# Side-Chain Preferences at the PafC WYL Domain Interface

An arginine projects from a strand of the WYL domain of *Mycobacterium tuberculosis* PafC, offering a binder both a charged tip and a long aliphatic stem. The surrounding site mixes further arginines with nonpolar and aromatic residues.

Target sequence: QAPTESPAAAAVRAAVRNSRALTIDYYAASHDTLTTRIVDPIRVLLIGGHSYLEAWSREAEGVRLFRFDRIVDAAELGEPA

Starting 80-residue minibinder: SRRARRRRLVRDLLRYFRIAQGREGLTIRQLRELLEKVLAVRGNLEELADGDPDAEEFIEVATDLAGVIRRAIREKEAAA

Here is the predicted structure of the unmutated complex.
């Protein structure tokens, strides 16, 4: 089982597995902007060949989907999800 | 409100996604019903979209899910 993914993707998967809150840098292609989000990971979804992070976005106060190939960086916060 | 309506649409879409994870066990009729529901959610999300990146991401998810369901229908029809 070779994790050939980016370090950001690996951090996301670990945070999901360990139920840890996460800060992500997310590229919004439609606006060509990089935004930082604080999210509480729920699960990883795979559909149509794309992986998504399903997470509660603290800023949006709602569930969001973040496409893995647009997560530029990810770091666990020191707290549970 | 627009935020509350979007939240409901997202909840429905995620529920349909979970049902589709078991798509190999669904009949063609059940898959067609699921497809109709996914397309309706996508259409409603498109009406709410106003350059909002979050809404666009859910529209992409709904589009991908519809494609997965259509492929499942074609595969079951070919196996019949």
């Amino acid at each position: 089982q070779a994790p050939t993914e980016s370090p950001a993707a690996a951090a996301v998967r670990a945070a999901v597995r360990n139920s840890r809150a996460l800060t992500i840098d997310y590229y919004a292609a439609s606006h060509d902007t990089l935004t930082t989000r604080i999210v509480d990971p729920i699960r990883v979804l795979l559909i149509g060949g794309h992986s998504y992070l399903e997470a509660w976005s603290r800023e949006a106060e709602g569930v969001r989907l973040f496409r893995f190939d647009r997560i530029v960086d990810a770091a666990e916060l020191g707290e549970p999800a | 409100s627009r935020r509350a309506r979007r939240r409901r649409l997202v909840r429905d879409l995620l529920r349909y996604f979970r049902i589709a994870q078991g798509r190999e066990g669904l009949t063609i009729r059940q898959l067609r019903e699921l497809l109709e529901k996914v397309l309706a959610v996508r259409g409603n999300l498109e009406e709410l979209a106003d350059g909002d990146p979050d809404a666009e991401e859910f529209i992409e998810v709904a589009t991908d899910l519809a494609g997965v369901i259509r492929r499942a229908i074609r595969e079951k029809e070919a196996a019949a």

That arginine, target R64, meets the binder's third helix, which shares the interface with the first. All structures and binding outcomes here are computational estimates, and none has been measured. Each candidate is built from and compared with the current lead, initially the starting design. Swaps always refer to binder residues.

## 1. Candidate V10→Y

In helix 1, V10→Y replaces a valine that only grazes target V63. The swap is predicted to boost binding, and this candidate becomes the current lead. The tyrosine lies against target R64, suggesting that its ring covers surface the valine cannot reach.

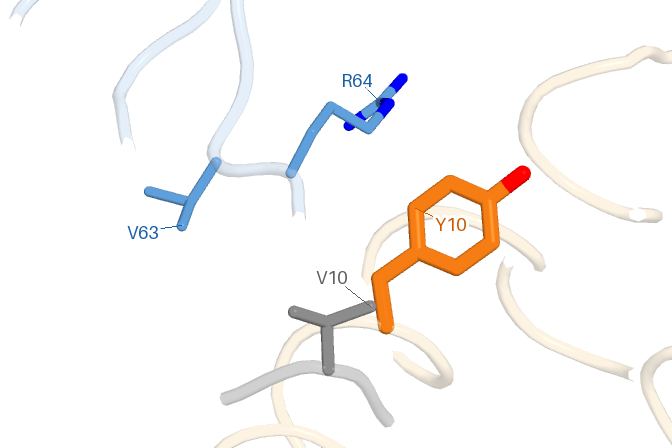
V10→Y, with the old side chain gray, the new one orange, and target V63 and R64 blue. Each close-up shows one of several predicted models, with close polar atoms joined by dashes; only those that persist from model to model count as bonds in the text.

## 2. Candidate Y10→D, E57→Y, F58→R

Y10→D and F58→R remove two rings resting on target R64, while E57→Y replaces a glutamate paired with target R70. Together they are predicted to diminish binding sharply, and are set aside. Binder D10 forms a salt bridge with target R64, and binder Y57 reaches target Y26 and R37, but binder R58 brings a like charge near R64. Repulsion and lost aromatic packing probably outweigh the gains.

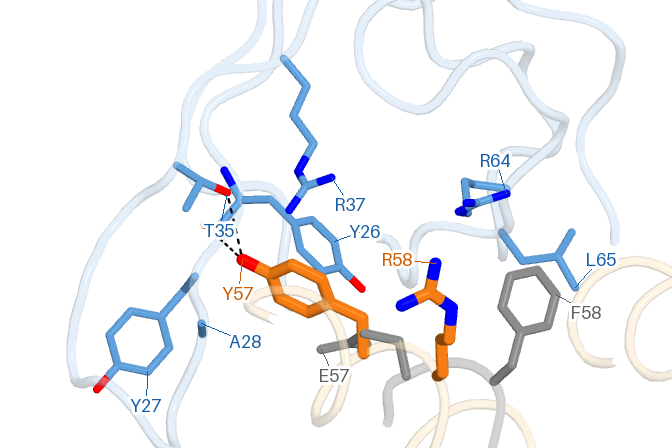
E57→Y and F58→R, with target residues including Y26, R37 and R64.

## 3. Candidate E57→D, E60→W, D64→K

E57→D and E60→W alter two salt-bridge partners of target R70, and D64→K replaces an aspartate linked to target Y52 and R67. Predicted binding diminishes greatly, so the current lead stands. Binder D57 keeps its bridge, W60 leans on target Y52 and R67, and K64 hydrogen-bonds to target H50. Removing two acids beside the target's arginines may explain the decline.

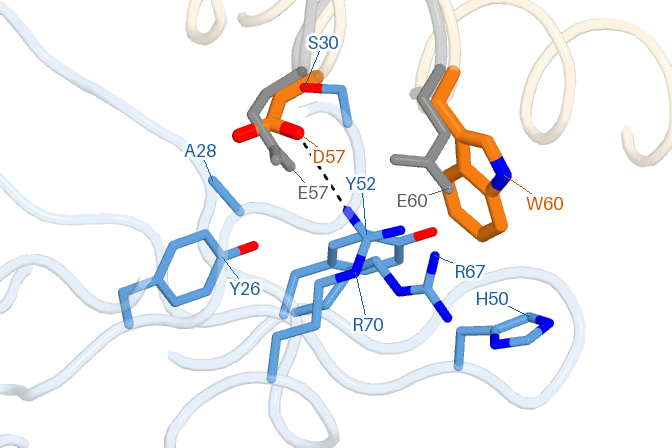
E57→D and E60→W, with target residues including Y52, R67 and R70.

## 4. Candidate Q21→E, E60→D

Q21→E changes a glutamine hydrogen-bonded to the backbone of target L46, while E60→D shortens an acid paired with target R70. Binding is predicted to stay about the same, and neither swap is kept. Binder E21 pairs with target R43 and binder D60 preserves the bridge to R70, apparently an even exchange of polar contacts.

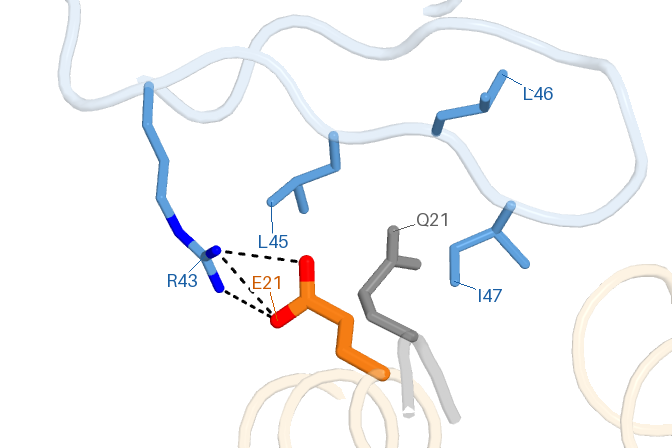
Q21→E beside target R43, L45, L46 and I47.

## 5. Candidate L14→M, R18→L

L14→M replaces a leucine seated on target V63 and L65. R18→L removes an arginine that touches target L45 and pairs with target E54, close to the like charge of target R43. The pair leaves predicted binding essentially unchanged and is not retained. The methionine contacts target E54 and L65, and the new leucine still meets L45. Relief of repulsion may offset the lost salt bridge.

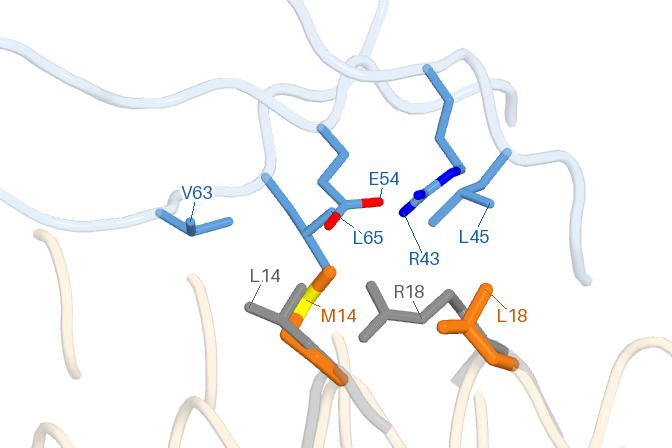
L14→M and R18→L, with target R43, L45, E54, V63 and L65.

## 6. Candidate Y10→D, Q21→Y

Y10→D takes the ring off target R64, and Q21→Y replaces the glutamine bonded to the backbone of target L46. This combination is predicted to diminish binding and is dropped. Binder Y21 spreads over target L45, L46 and I47 without that hydrogen bond. Binder D10 pairs with target R64, perhaps a poor substitute for aromatic packing, although neither swap is tested alone.

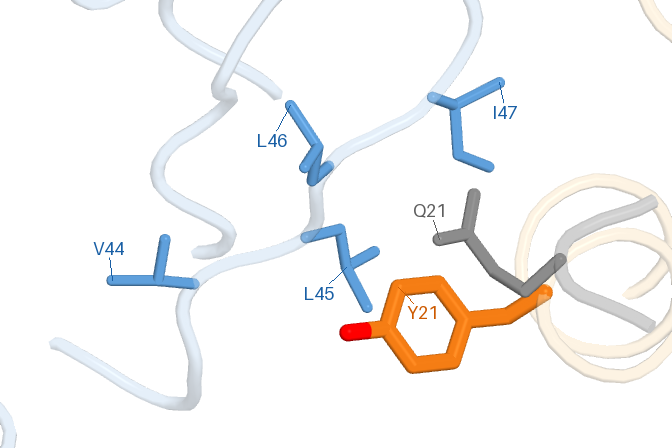
Q21→Y beside target V44, L45, L46 and I47.

## 7. Candidate R18→K, E60→K

R18→K exchanges the arginine contacting target L45 and E54, while E60→K reverses a charge paired with target R70. Modelled binding diminishes, leaving the current lead in place. Binder K18 keeps the salt bridge but loses target L45, and binder K60 sets a positive charge beside target R70. That repulsion is a plausible cause.

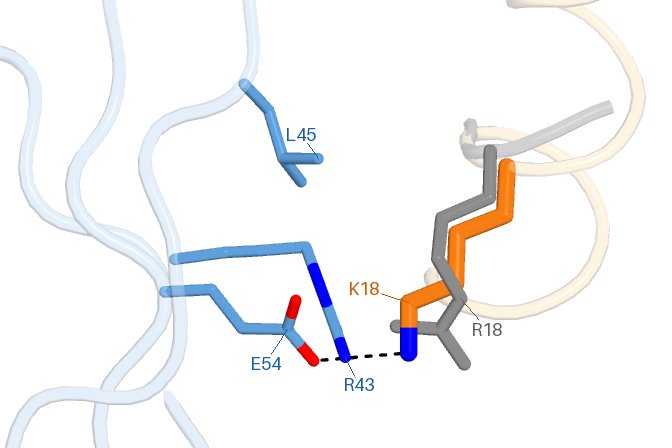
R18→K with target R43, L45 and E54.

## 8. Candidate R7→E, F17→V, E60→S

R7→E changes a residue with no stable target contact. F17→V trims a ring touching target L45, I47, Y52 and L65, and E60→S removes a partner of target R70. The three are predicted to boost binding, and all enter the current lead. Binder E7 gains a salt bridge to target R64, V17 still covers target L45 and I47, and S60 finds no lasting partner. Better charge complementarity may contribute, but the swaps' effects cannot be separated.

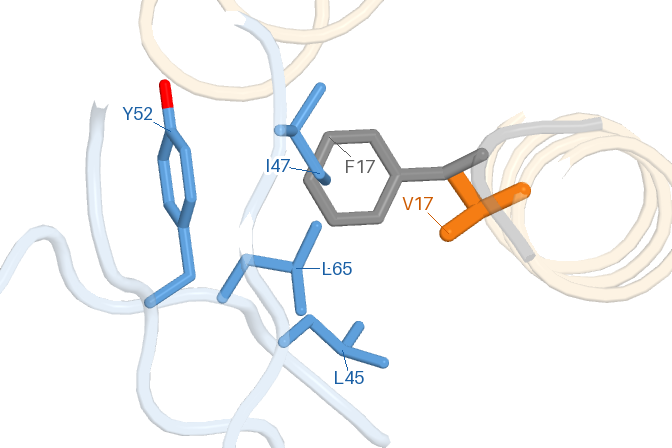
F17→V with target L45, I47, Y52 and L65.

## 9. Candidate L14→W, D54→Y, L65→Y

L14→W enlarges a leucine lying against target E54, V63 and L65. D54→Y replaces an aspartate bridging target R37 and R64, and L65→Y alters a contact with target I47. Predicted binding is greatly diminished, and none is carried forward. Binder W14 hydrogen-bonds to target E54, Y54 bonds to target R37, S57 and E59, and Y65 stays on target I47. The bulkier rings probably fit poorly, since both of the aspartate's salt bridges and the binder's G51 and P53 contacts with target H31 disappear.

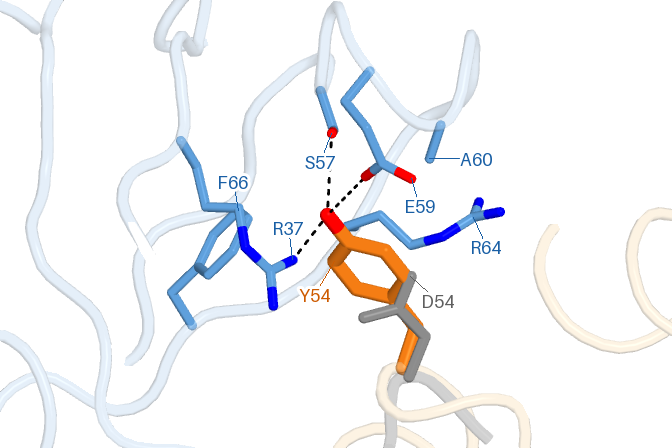
D54→Y with target residues including R37, S57, E59 and R64.

## 10. Candidate F58→Y

F58→Y adds a hydroxyl to the ring resting on target R64 and L65. No appreciable change in binding is predicted, so phenylalanine stays. The tyrosine keeps both contacts and hydrogen-bonds to the backbone of target V63, which may merely repay the cost of taking the hydroxyl out of water.

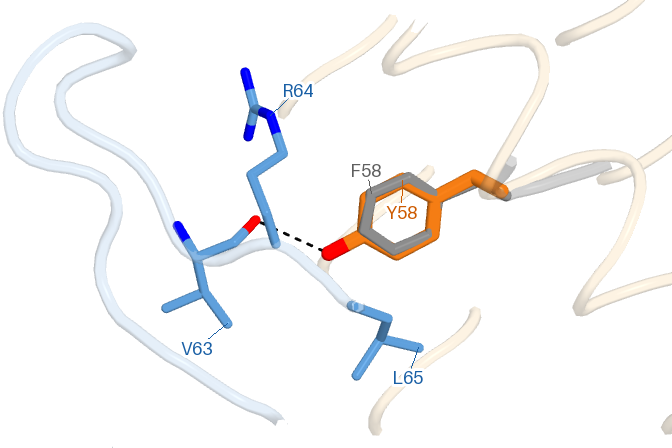
F58→Y with target V63, R64 and L65.

## 11. Candidate R18→E, E57→Q

R18→E reverses a charge paired with target E54 near target R43. E57→Q neutralizes a glutamate contacting target Y26 and R70. Computed binding holds roughly steady, and the current lead remains. Binder E18 now pairs with target R43, while Q57 hydrogen-bonds to target Y26 and R70. Each position seems to trade one polar interaction for a comparable one.

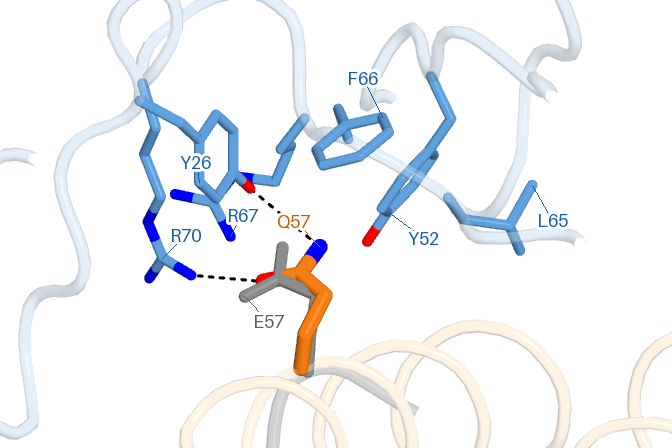
E57→Q with target residues including Y26 and R70.

## 12. Candidate V68→A

V68→A shortens a valine that only brushes target I47 and G48. Predicted binding scarcely moves, and valine is retained. The alanine just reaches target G48, consistent with a peripheral position.

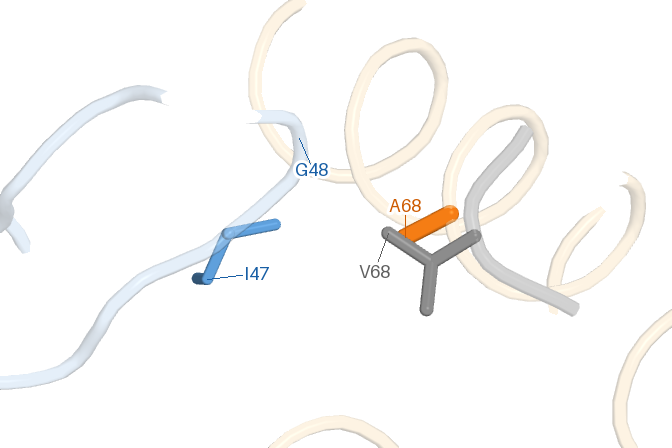
V68→A beside target I47 and G48.

## 13. Candidate Y10→D, V61→H

Y10→D removes the ring on target R64, and V61→H replaces a valine nestled against target Y52 and L65. The pair is predicted to diminish binding severely and is discarded. Binder D10 pairs with target R64, and H61 bonds to the backbone of target L65, but the binder shifts and loses its E7 salt bridge. Histidine may be too bulky here, compounding the loss of the tyrosine.

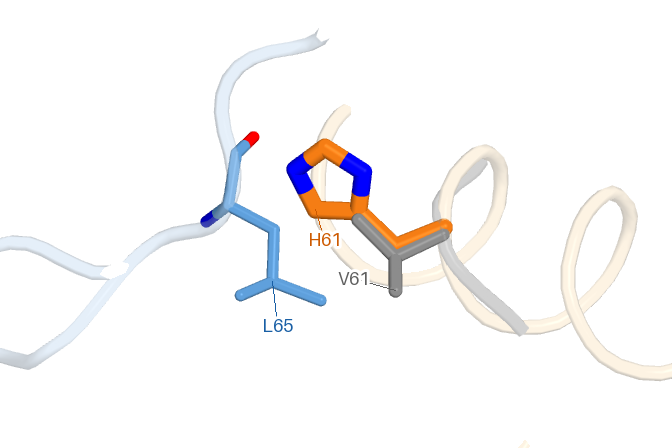
V61→H near target L65, with the old binder superimposed on the new pose.

## 14. Candidate E57→T, V61→A

E57→T shortens the glutamate contacting target Y26 and R70, while V61→A trims the valine against target Y52 and L65. These swaps are predicted to boost binding, and both are kept. Binder T57 gives up the salt bridge but still bonds to target Y26 and now fits against target Y52, L65 and F66. The backbones of binder S60 and A61 hydrogen-bond to target Y52, suggesting that smaller side chains let helix 3 settle closer.

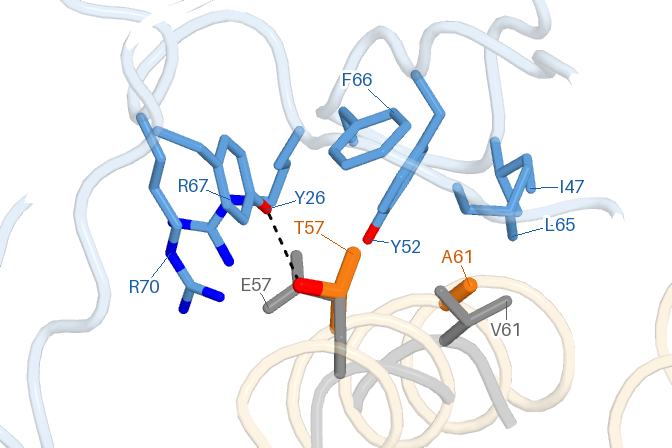
E57→T and V61→A, with target residues including Y26, Y52, L65 and F66.

## The final design and what the target favors

Candidate 14 is the best overall, with predicted binding far stronger than the starting design's. It carries R7→E, V10→Y, F17→V, E57→T, E60→S and V61→A.

Final sequence: SRRARRERLYRDLLRYVRIAQGREGLTIRQLRELLEKVLAVRGNLEELADGDPDAETFISAATDLAGVIRRAIREKEAAA

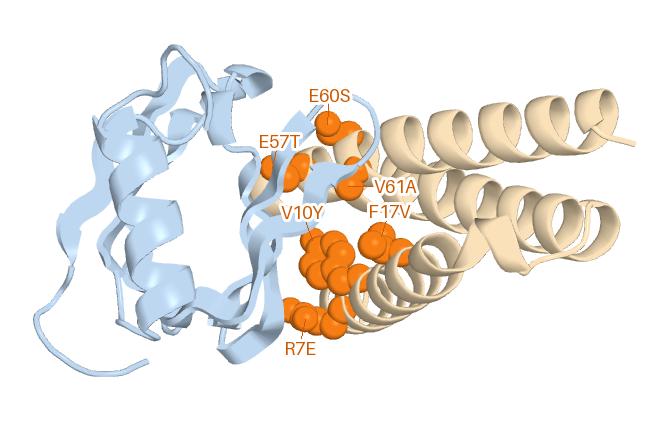
The final complex, with the target pale blue, the binder pale orange, and side chains that differ from the start as orange spheres.

The predictions favor surrounding target R64 with aromatic rings at binder positions 10 and 58 and acids at 7 and 54. Moderate aliphatic side chains at binder positions 14, 17 and 65 cover the target's L45, I47 and L65 patch. Near target Y52, the models prefer small residues at binder positions 57, 60 and 61, alongside a hydrogen-bonding aspartate at 64. Binder G51 and P53 hold target H31, while binder positions 18 and 68 appear more tolerant.

The predictions disfavor positive charge at binder positions 58, 60 and 64, aspartate in place of Y10, and bulky rings at 14, 54 and 61. Each of these cautions rests on combined swaps, so the contribution of any single position remains an inference.